Client: I have a 67-residue minibinder against a predicted bacterial endonuclease of the GIY-YIG superfamily.

Target: MYCRCFYVYMLTNKTNSVIYTGVTNNLVRRVFEHKRKWTKGFTEKYNVDKLVYYEVFDHIEMAIRREKQIKGYTRNKKEDLINAVNPVKEELYHNGHITKLPSQNKDTNPSLRGPSRGLSL

Starting design: QTEIKFLSKAFEDFLEVAEKAEKRLLKRAKKNPGAFKIYIEFKKIIDKENDEFFELLRKVLDEEEKQ

The two are predicted to dock like this:
Amino acid sequence: MYCRCFYVYMLTNKTNSVIYTGVTNNLVRRVFEHKRKWTKGFTEKYNVDKLVYYEVFDHIEMAIRREKQIKGYTRNKKEDLINAVNPVKEELYHNGHITKLPSQNKDTNPSLRGPSRGLSL
Amino acid sequence: QTEIKFLSKAFEDFLEVAEKAEKRLLKRAKKNPGAFKIYIEFKKIIDKENDEFFELLRKVLDEEEKQ
Repeated sequence: MYCRCFYVYMLTNKTNSVIYTGVTNNLVRRVFEHKRKWTKGFTEKYNVDKLVYYEVFDHIEMAIRREKQIKGYTRNKKEDLINAVNPVKEELYHNGHITKLPSQNKDTNPSLRGPSRGLSL
Repeated sequence: QTEIKFLSKAFEDFLEVAEKAEKRLLKRAKKNPGAFKIYIEFKKIIDKENDEFFELLRKVLDEEEKQ
């Protein structure tokens, strides 16, 4: 791998009624493990293994902060994230490959970013 | 916030070394199919350690937010 990337991702079950949020350094492997039920716990117990959303980070600190932030979101806010890029909640994992989404590199330090600082008056 | 930053860097350093080791074992497994099982078991060990690192990061982040 040329890019050492980190991923915050969301899985659902077949009916899209349950959402799980996680973080990993290898999205392909992690999703494969969920589908094979090698990852014990919530997703294994409730058959939550459809990849519907992910965000890419260059640094672990930003990824772990984003995972925590998303885990604290309401279901509606999580669905807003998914609907912006994958409104039909189709499976993004296909035979060892991940469907590319529009760039979602999220920096959790928004104070260094655009309009919210320009509108603070 | 300092501790999360240092641990994050340490984990990134660990991943760099682990990738080099995995590549070495993969190269051996390509030459010797009998070594492929060893390579797979090594990847499982690294993957388990990565999970532990993420759990530690979560704990450190939780502690940072209490302060």

How does it sit?

Consultant: Every structure and binding outcome here comes from computation, not experiment. Two binder helices meet the target. The first lays I4, S8, F11 and E12 around target I60 and E61, and L15 on target F6 and N25. The second packs F54 on target V23 and T24, and L57 and L61 on target I64. Its acidic residues pair with target R29, R30, R65 and K68.

Client: Take L15->I with E65->D. L15 rests on target F6 and N25, and E65 pairs with target K68. Do they reduce binding?

Consultant: No, predicted binding holds, and the starting design stays. Both keep those partners, plausibly because their chemistry changes little. The bridge from binder E64 to target R65 disappears at no evident cost.

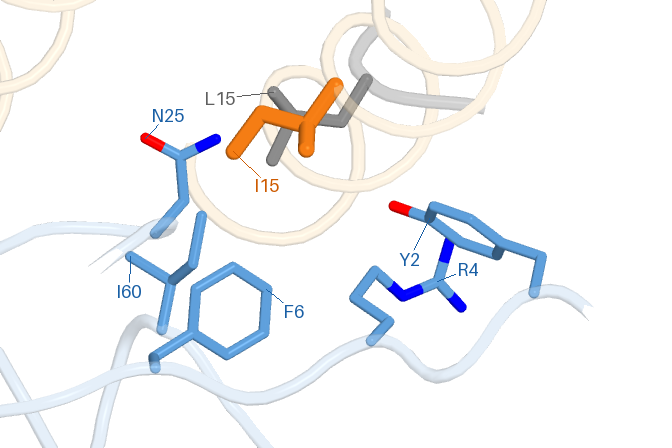
L15->I near target F6 and N25, with the old side chain gray, the new one orange and target residues blue. Here and below, any dashes link polar atoms that lie close in one sampled model; the text follows the consensus of the predictions, so the two can differ.

Client: Is E16->D with L61->M an upgrade? E16 grazes target R4, while L61 packs against target I64, R65 and K68.

Consultant: No, it's a predicted downgrade. D16 bridges to target R4 and hydrogen-bonds to target Y2, but M61 loses target K68. Flexible methionine may fit less snugly than branched leucine, though the pairing leaves that uncertain.

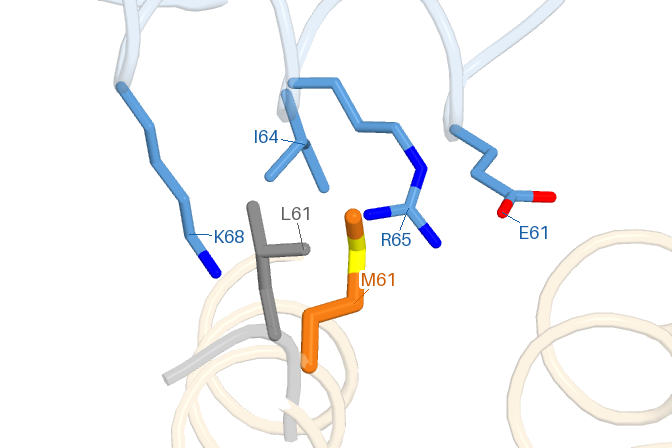
L61->M beside target E61, I64, R65 and K68.

Client: S8 lies against target I60 and E61. Would S8->T, with E65->K at the target K68 bridge, strengthen the grip?

Consultant: No, the modelled grip is far weaker, and no reliable pose emerges. Lysine would face positive target K68 and R65, so repulsion is plausible, but threonine's extra bulk could contribute.

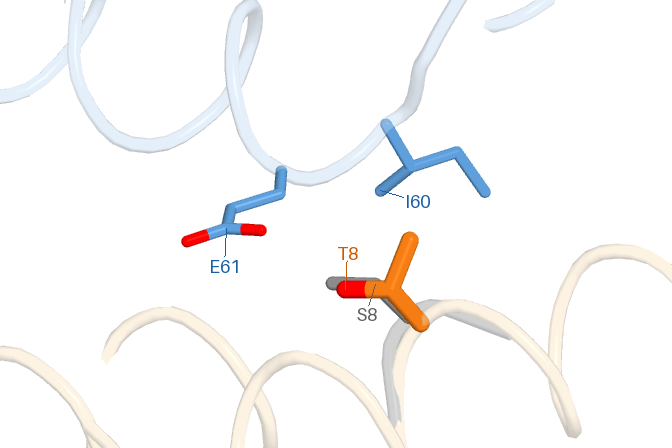
S8->T laid onto the earlier design's pose, near target I60 and E61.

Client: Do Q1->Y and E64->W reduce binding? Q1 brushes target R65, and E64 forms a salt bridge with it.

Consultant: Yes, predicted binding falls sharply, with no dependable placement. Losing an acid and adding bulky rings near that arginine may both hurt.

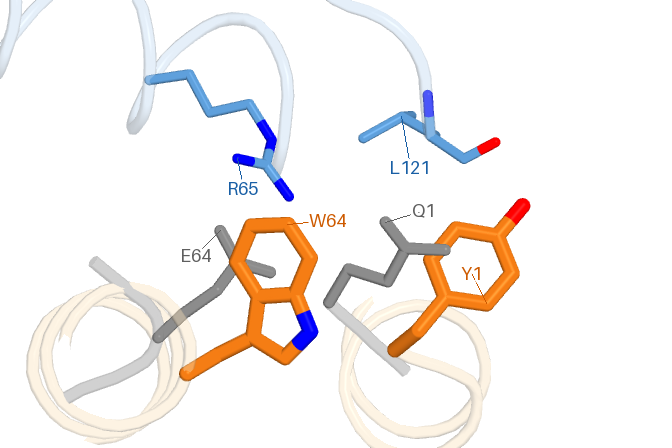
E64->W and Q1->Y with target R65 and L121.

Client: F11 packs on target I60. Is F11->N, with E64->V at the target R65 bridge, an improvement on the best design so far?

Consultant: No, it's a large predicted step down, and the pose becomes uncertain. Small, polar asparagine probably covers that isoleucine poorly, although the acid at binder position 64 is also gone.

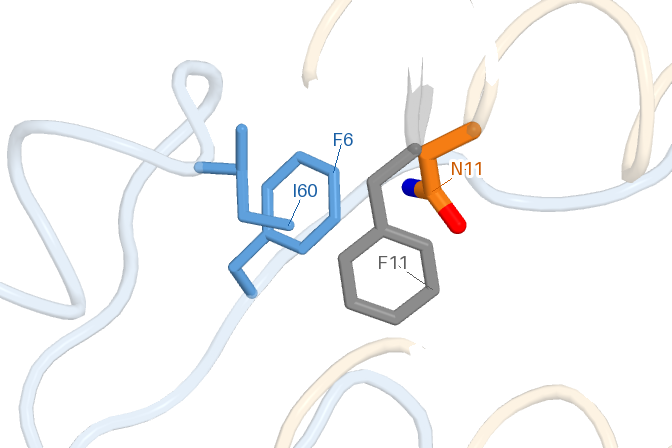
F11->N near target F6 and I60.

Client: Would I4->Q with K5->R tighten the hold? I4 packs on target E61, which K5 only skims.

Consultant: No, the computed hold is much weaker, without a trustworthy pose. K5->R keeps its charge, so I suspect the loss of hydrophobic isoleucine, though neither substitution appears alone.

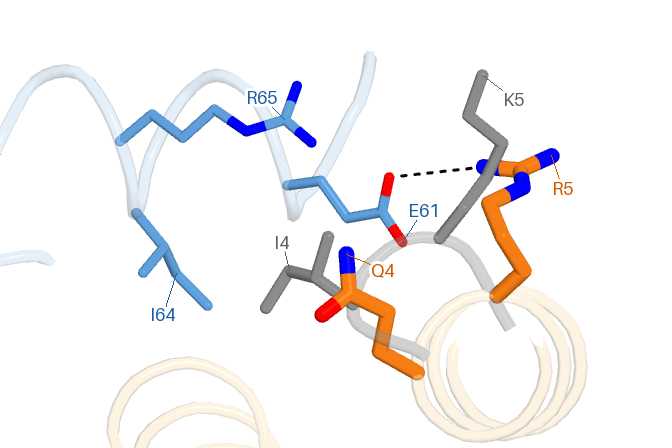
I4->Q and K5->R near target E61, I64 and R65.

Client: E12 packs on target I60 and hydrogen-bonds to its backbone, and E64 bridges to target R65. Do E12->Q and E64->Q reduce binding?

Consultant: Yes, by a wide margin in the prediction, and the binder finds no convincing position. Glutamine keeps roughly the same shape, which points to lost negative charge against an arginine-rich surface. Every variant replacing E64 so far fares badly, but each carries another substitution.

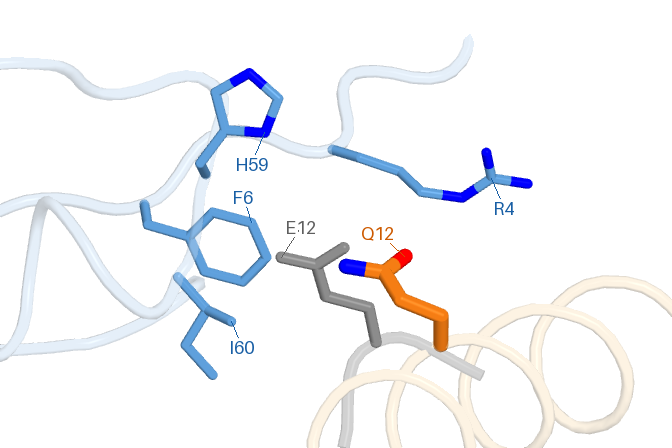
E12->Q among target R4, F6, H59 and I60.

Client: Is E16->D with D47->N an upgrade? E16 grazes target R4, and D47 bridges to target R29 while sitting near target E33.

Consultant: Yes, it's a predicted upgrade, and both carry forward. D16 forms a salt bridge with target R4, and N47 hydrogen-bonds to and packs on target R29. The neutral amide likely keeps that partner while avoiding repulsion from target E33. Either substitution could be responsible, and D16's presence here casts more suspicion on the earlier L61->M.

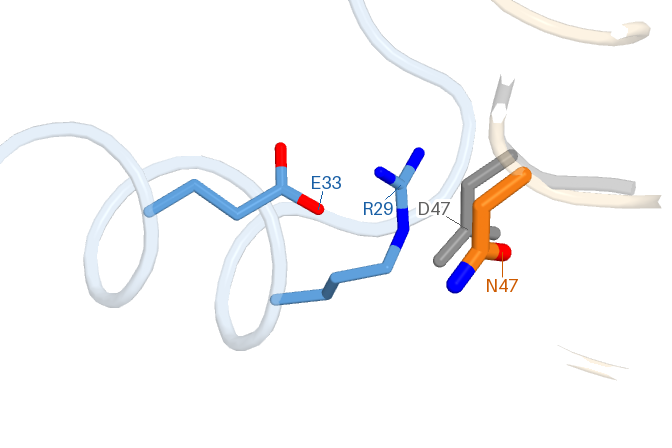
D47->N beside target R29 and E33.

Client: L26, in the first helix, has no lasting target contact. Would L26->E strengthen binding?

Consultant: No, predicted binding stays roughly where it was, so it isn't kept. The glutamate finds no partner either, and is presumably too distant to matter.

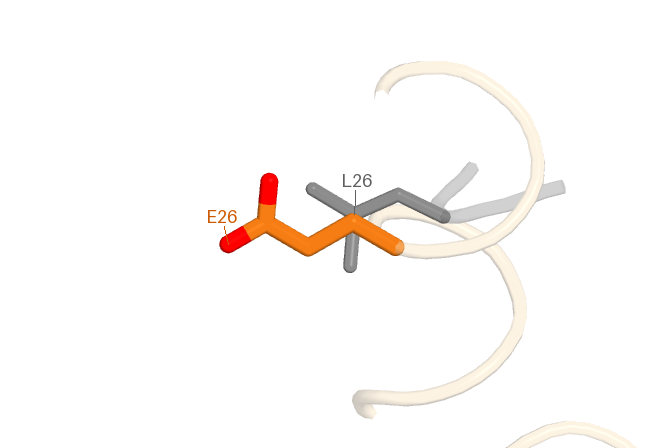
L26->E, with no target residue close enough to draw.

Client: F36, in the second helix, also lacks a steady contact. Does F36->Y reduce binding?

Consultant: No, computed binding holds, and the best design so far stands. Tyrosine stays off the interface too. Contacts around target R4 reshuffle, apparently with no net effect.

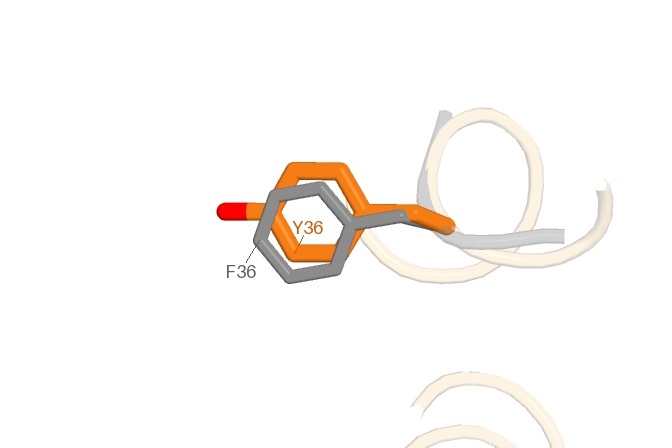
F36->Y, with no target residue within drawing range.

Client: I4 rests on target E61, and E65 pairs with target K68. Is I4->F with E65->D an upgrade?

Consultant: Yes, the prediction improves, and both are kept. F4 reaches target I64 as well as E61, and D65 switches to target R65. Elsewhere, binder K44 meets target W38, while E12 leaves target I60. E65->D made little difference alongside L15->I, so the larger ring's hydrophobic coverage is the likelier contributor, though that is inference.

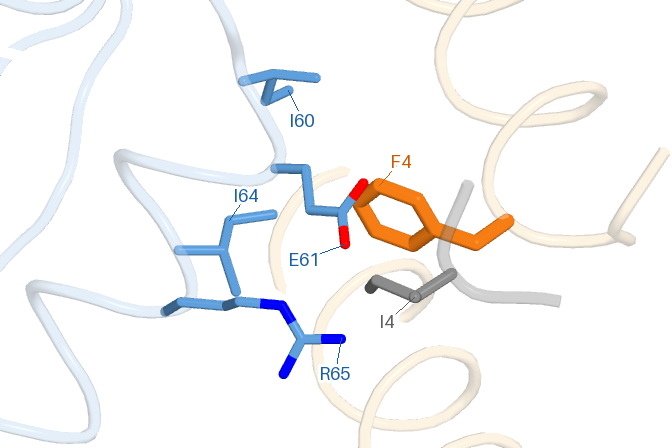
I4->F near target I60, E61, I64 and R65.

Client: K43, in the second helix, makes no consistent target contact. Would K43->L strengthen the grip?

Consultant: Yes, it strengthens predicted binding and joins the best design so far. L43 packs on target W38, and binder I40 now does too. This lone substitution earns the credit, probably because leucine gives the tryptophan ring a nonpolar surface to rest on.

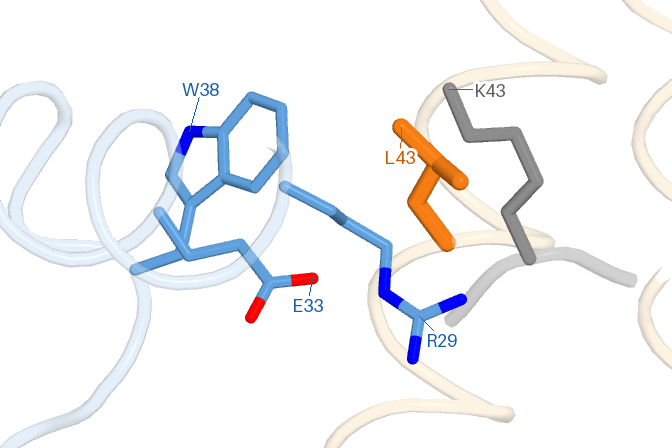
K43->L near target R29, E33 and W38.

Client: N50 hydrogen-bonds to target N25. Does N50->S reduce binding?

Consultant: No, modelled binding is about level, and N50 stays. The shorter serine only brushes target N25 and R29, while binder N47 packs on target R29. The hydrogen bond seems dispensable, or that packing compensates.

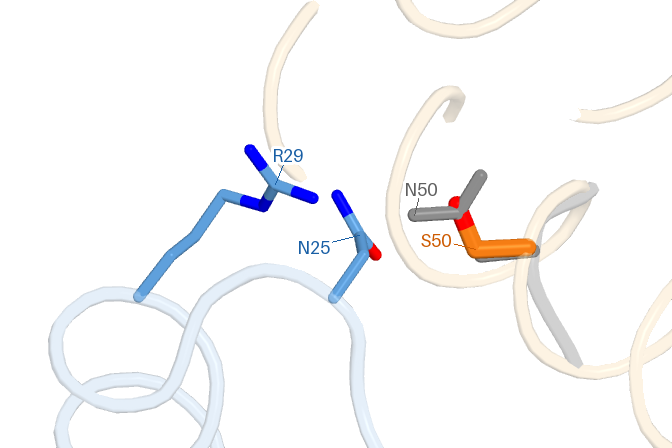
N50->S beside target N25 and R29.

Client: Is F11->Q with K44->R an upgrade? F11 covers target I60, and K44 leans on target W38.

Consultant: No, it's a steep predicted downgrade. R44 keeps its packing, but Q11 hardly reaches target I60. As with asparagine earlier, a polar amide looks like a poor replacement for the ring.

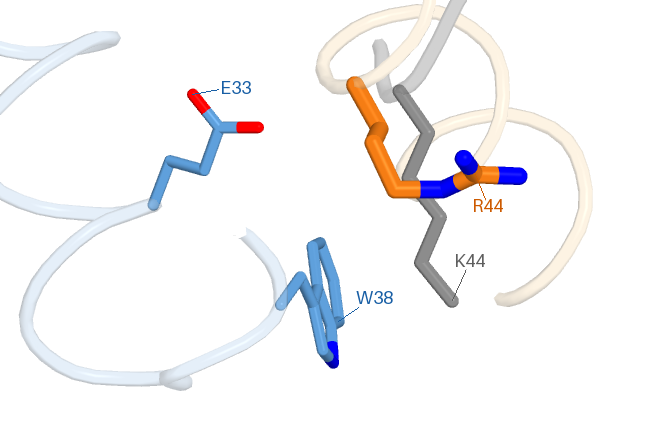
K44->R beside target E33 and W38.

Client: R58 bridges to target E67 near the like-charged target K71, and D65 pairs with target R65. Would R58->L with D65->E strengthen binding?

Consultant: No, it greatly weakens the predicted grip. L58 packs on target I64 and K68, and E65 bridges to target R65 and K68, yet the target E67 bridge is gone. Earlier designs accommodate E65, so losing the arginine is the likelier cause.

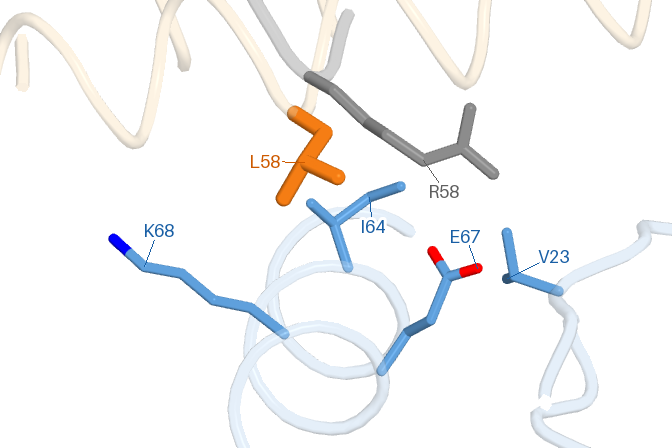
R58->L among target V23, I64, E67 and K68.

Client: Do L15->I and E19->D reduce binding? L15 now packs on target R4 and N25, and E19 bridges to target R4.

Consultant: No, binding is predicted to hold, and neither is adopted. I15 packs on target F6 and N25, D19 turns to target R29, and binder E12 picks up target R4. With arginines on either side, the acids seem able to trade partners.

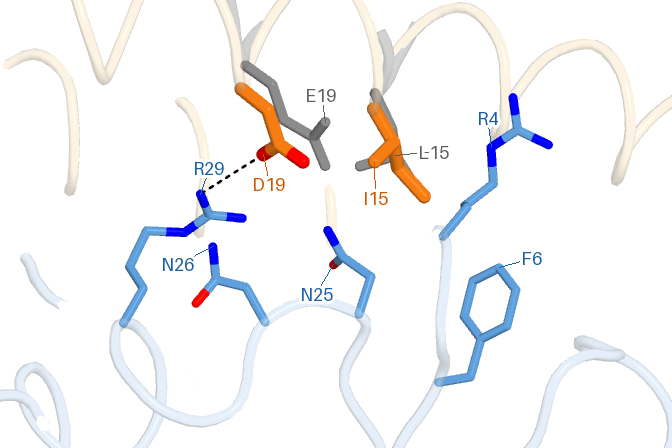
L15->I and E19->D near target R4, F6, N25 and R29.

Client: F11 sits on target I60, and L57 on target I64. Is F11->M with L57->K an upgrade?

Consultant: No, it's a major downgrade in the prediction. K57 bridges to target E61 and packs on target I60, E61 and I64, but M11 has no steady contact, and binder F4 loses target E61 and I64. Removing the ring and putting a charge into the hydrophobic patch could each be costly.

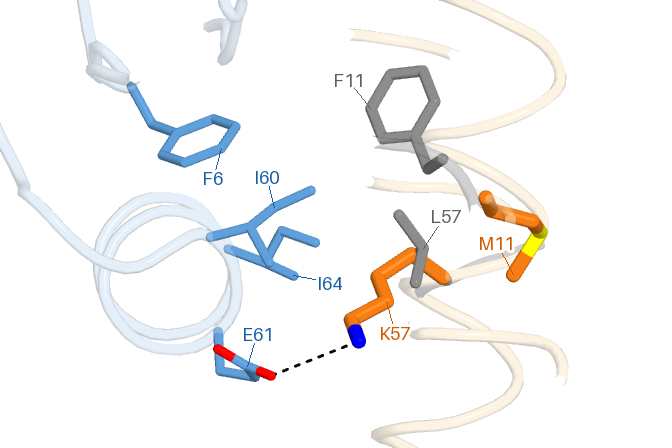
L57->K and F11->M around target F6, I60, E61 and I64.

Client: E12 now packs on target F6, and D51 bridges to target R30. Would E12->L with D51->E strengthen the grip?

Consultant: No, computed binding stays about the same, so neither is retained. L12 still packs on target F6, and E51 keeps its bridge while adding packing on target R30. Binder position 12 evidently needs no charge here, which cautions against blaming E12->Q for the earlier drop.

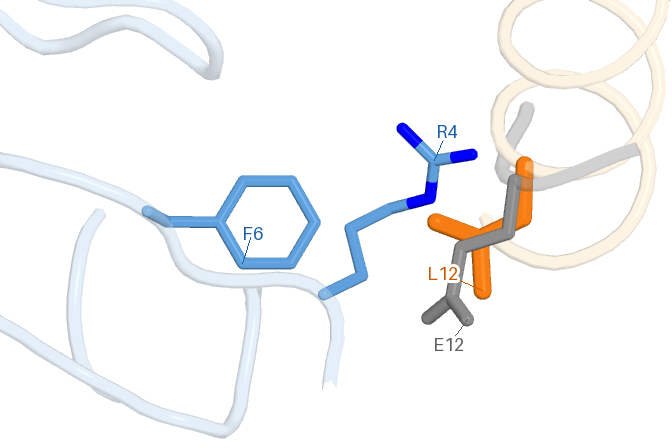
E12->L beside target R4 and F6.

Client: Does D51->E, at the target R30 bridge, reduce binding when paired with L57->Y, where leucine packs on target I64?

Consultant: Yes, predicted binding drops heavily. E51 behaves as before, and Y57 packs on target I60 and I64, but binder F4 loses target I64 and L61 loses target E61. Since E51 was tolerated with E12->L, the bulky tyrosine probably crowds its neighbours.

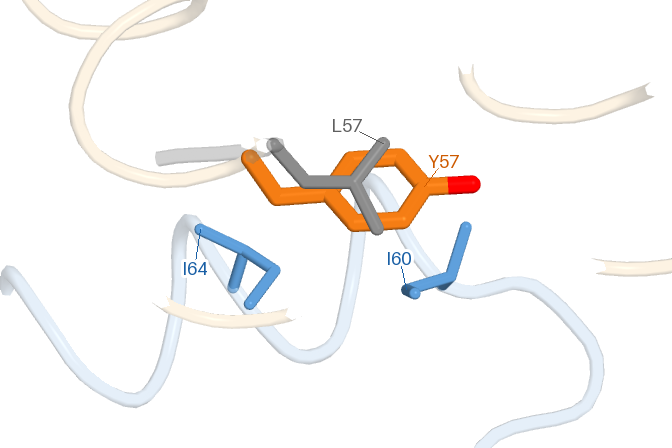
L57->Y beside target I60 and I64.

Client: Which design comes out best overall?

Consultant: The one carrying I4->F, E16->D, K43->L, D47->N and E65->D. Its interface is modelled with confidence, and its predicted binding is far better than the starting design's.

Final design: QTEFKFLSKAFEDFLDVAEKAEKRLLKRAKKNPGAFKIYIEFLKIINKENDEFFELLRKVLDEEDKQ

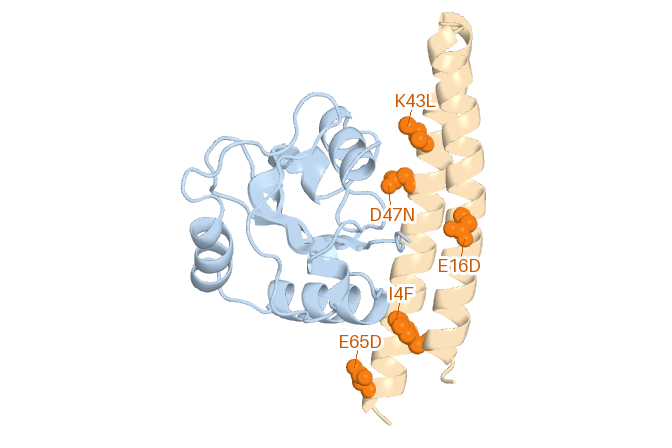
The whole final complex, with the target pale blue, the binder pale orange and side chains that differ from the start as orange spheres.

Client: What does this target want from a binder?

Consultant: The predictions favor a snug hydrophobic cluster over target I60 and I64, made of binder F4, F11, F54, L57 and L61, though F54 is never varied. They also favor leucine at binder position 43 against target W38.

Around that packing, they favor complementary charge: binder D16 and E19 toward target R4, an acid at 51 toward target R30, D62 and D65 toward target K68 and R65, and R58 toward target E67. Neutral N47 suits the mixed charges near target E33. Binder positions 12, 15, 26, 36 and 50 tolerate some change.

Most substitutions come in pairs, so the warnings are inferences. The predictions argue against replacing F11 or E64, a polar residue at 4, lysine or tyrosine at 57, methionine at 61, lysine at 65, and giving up R58. Added contacts do not appear to help when they come at the expense of the central packing or a well-placed salt bridge.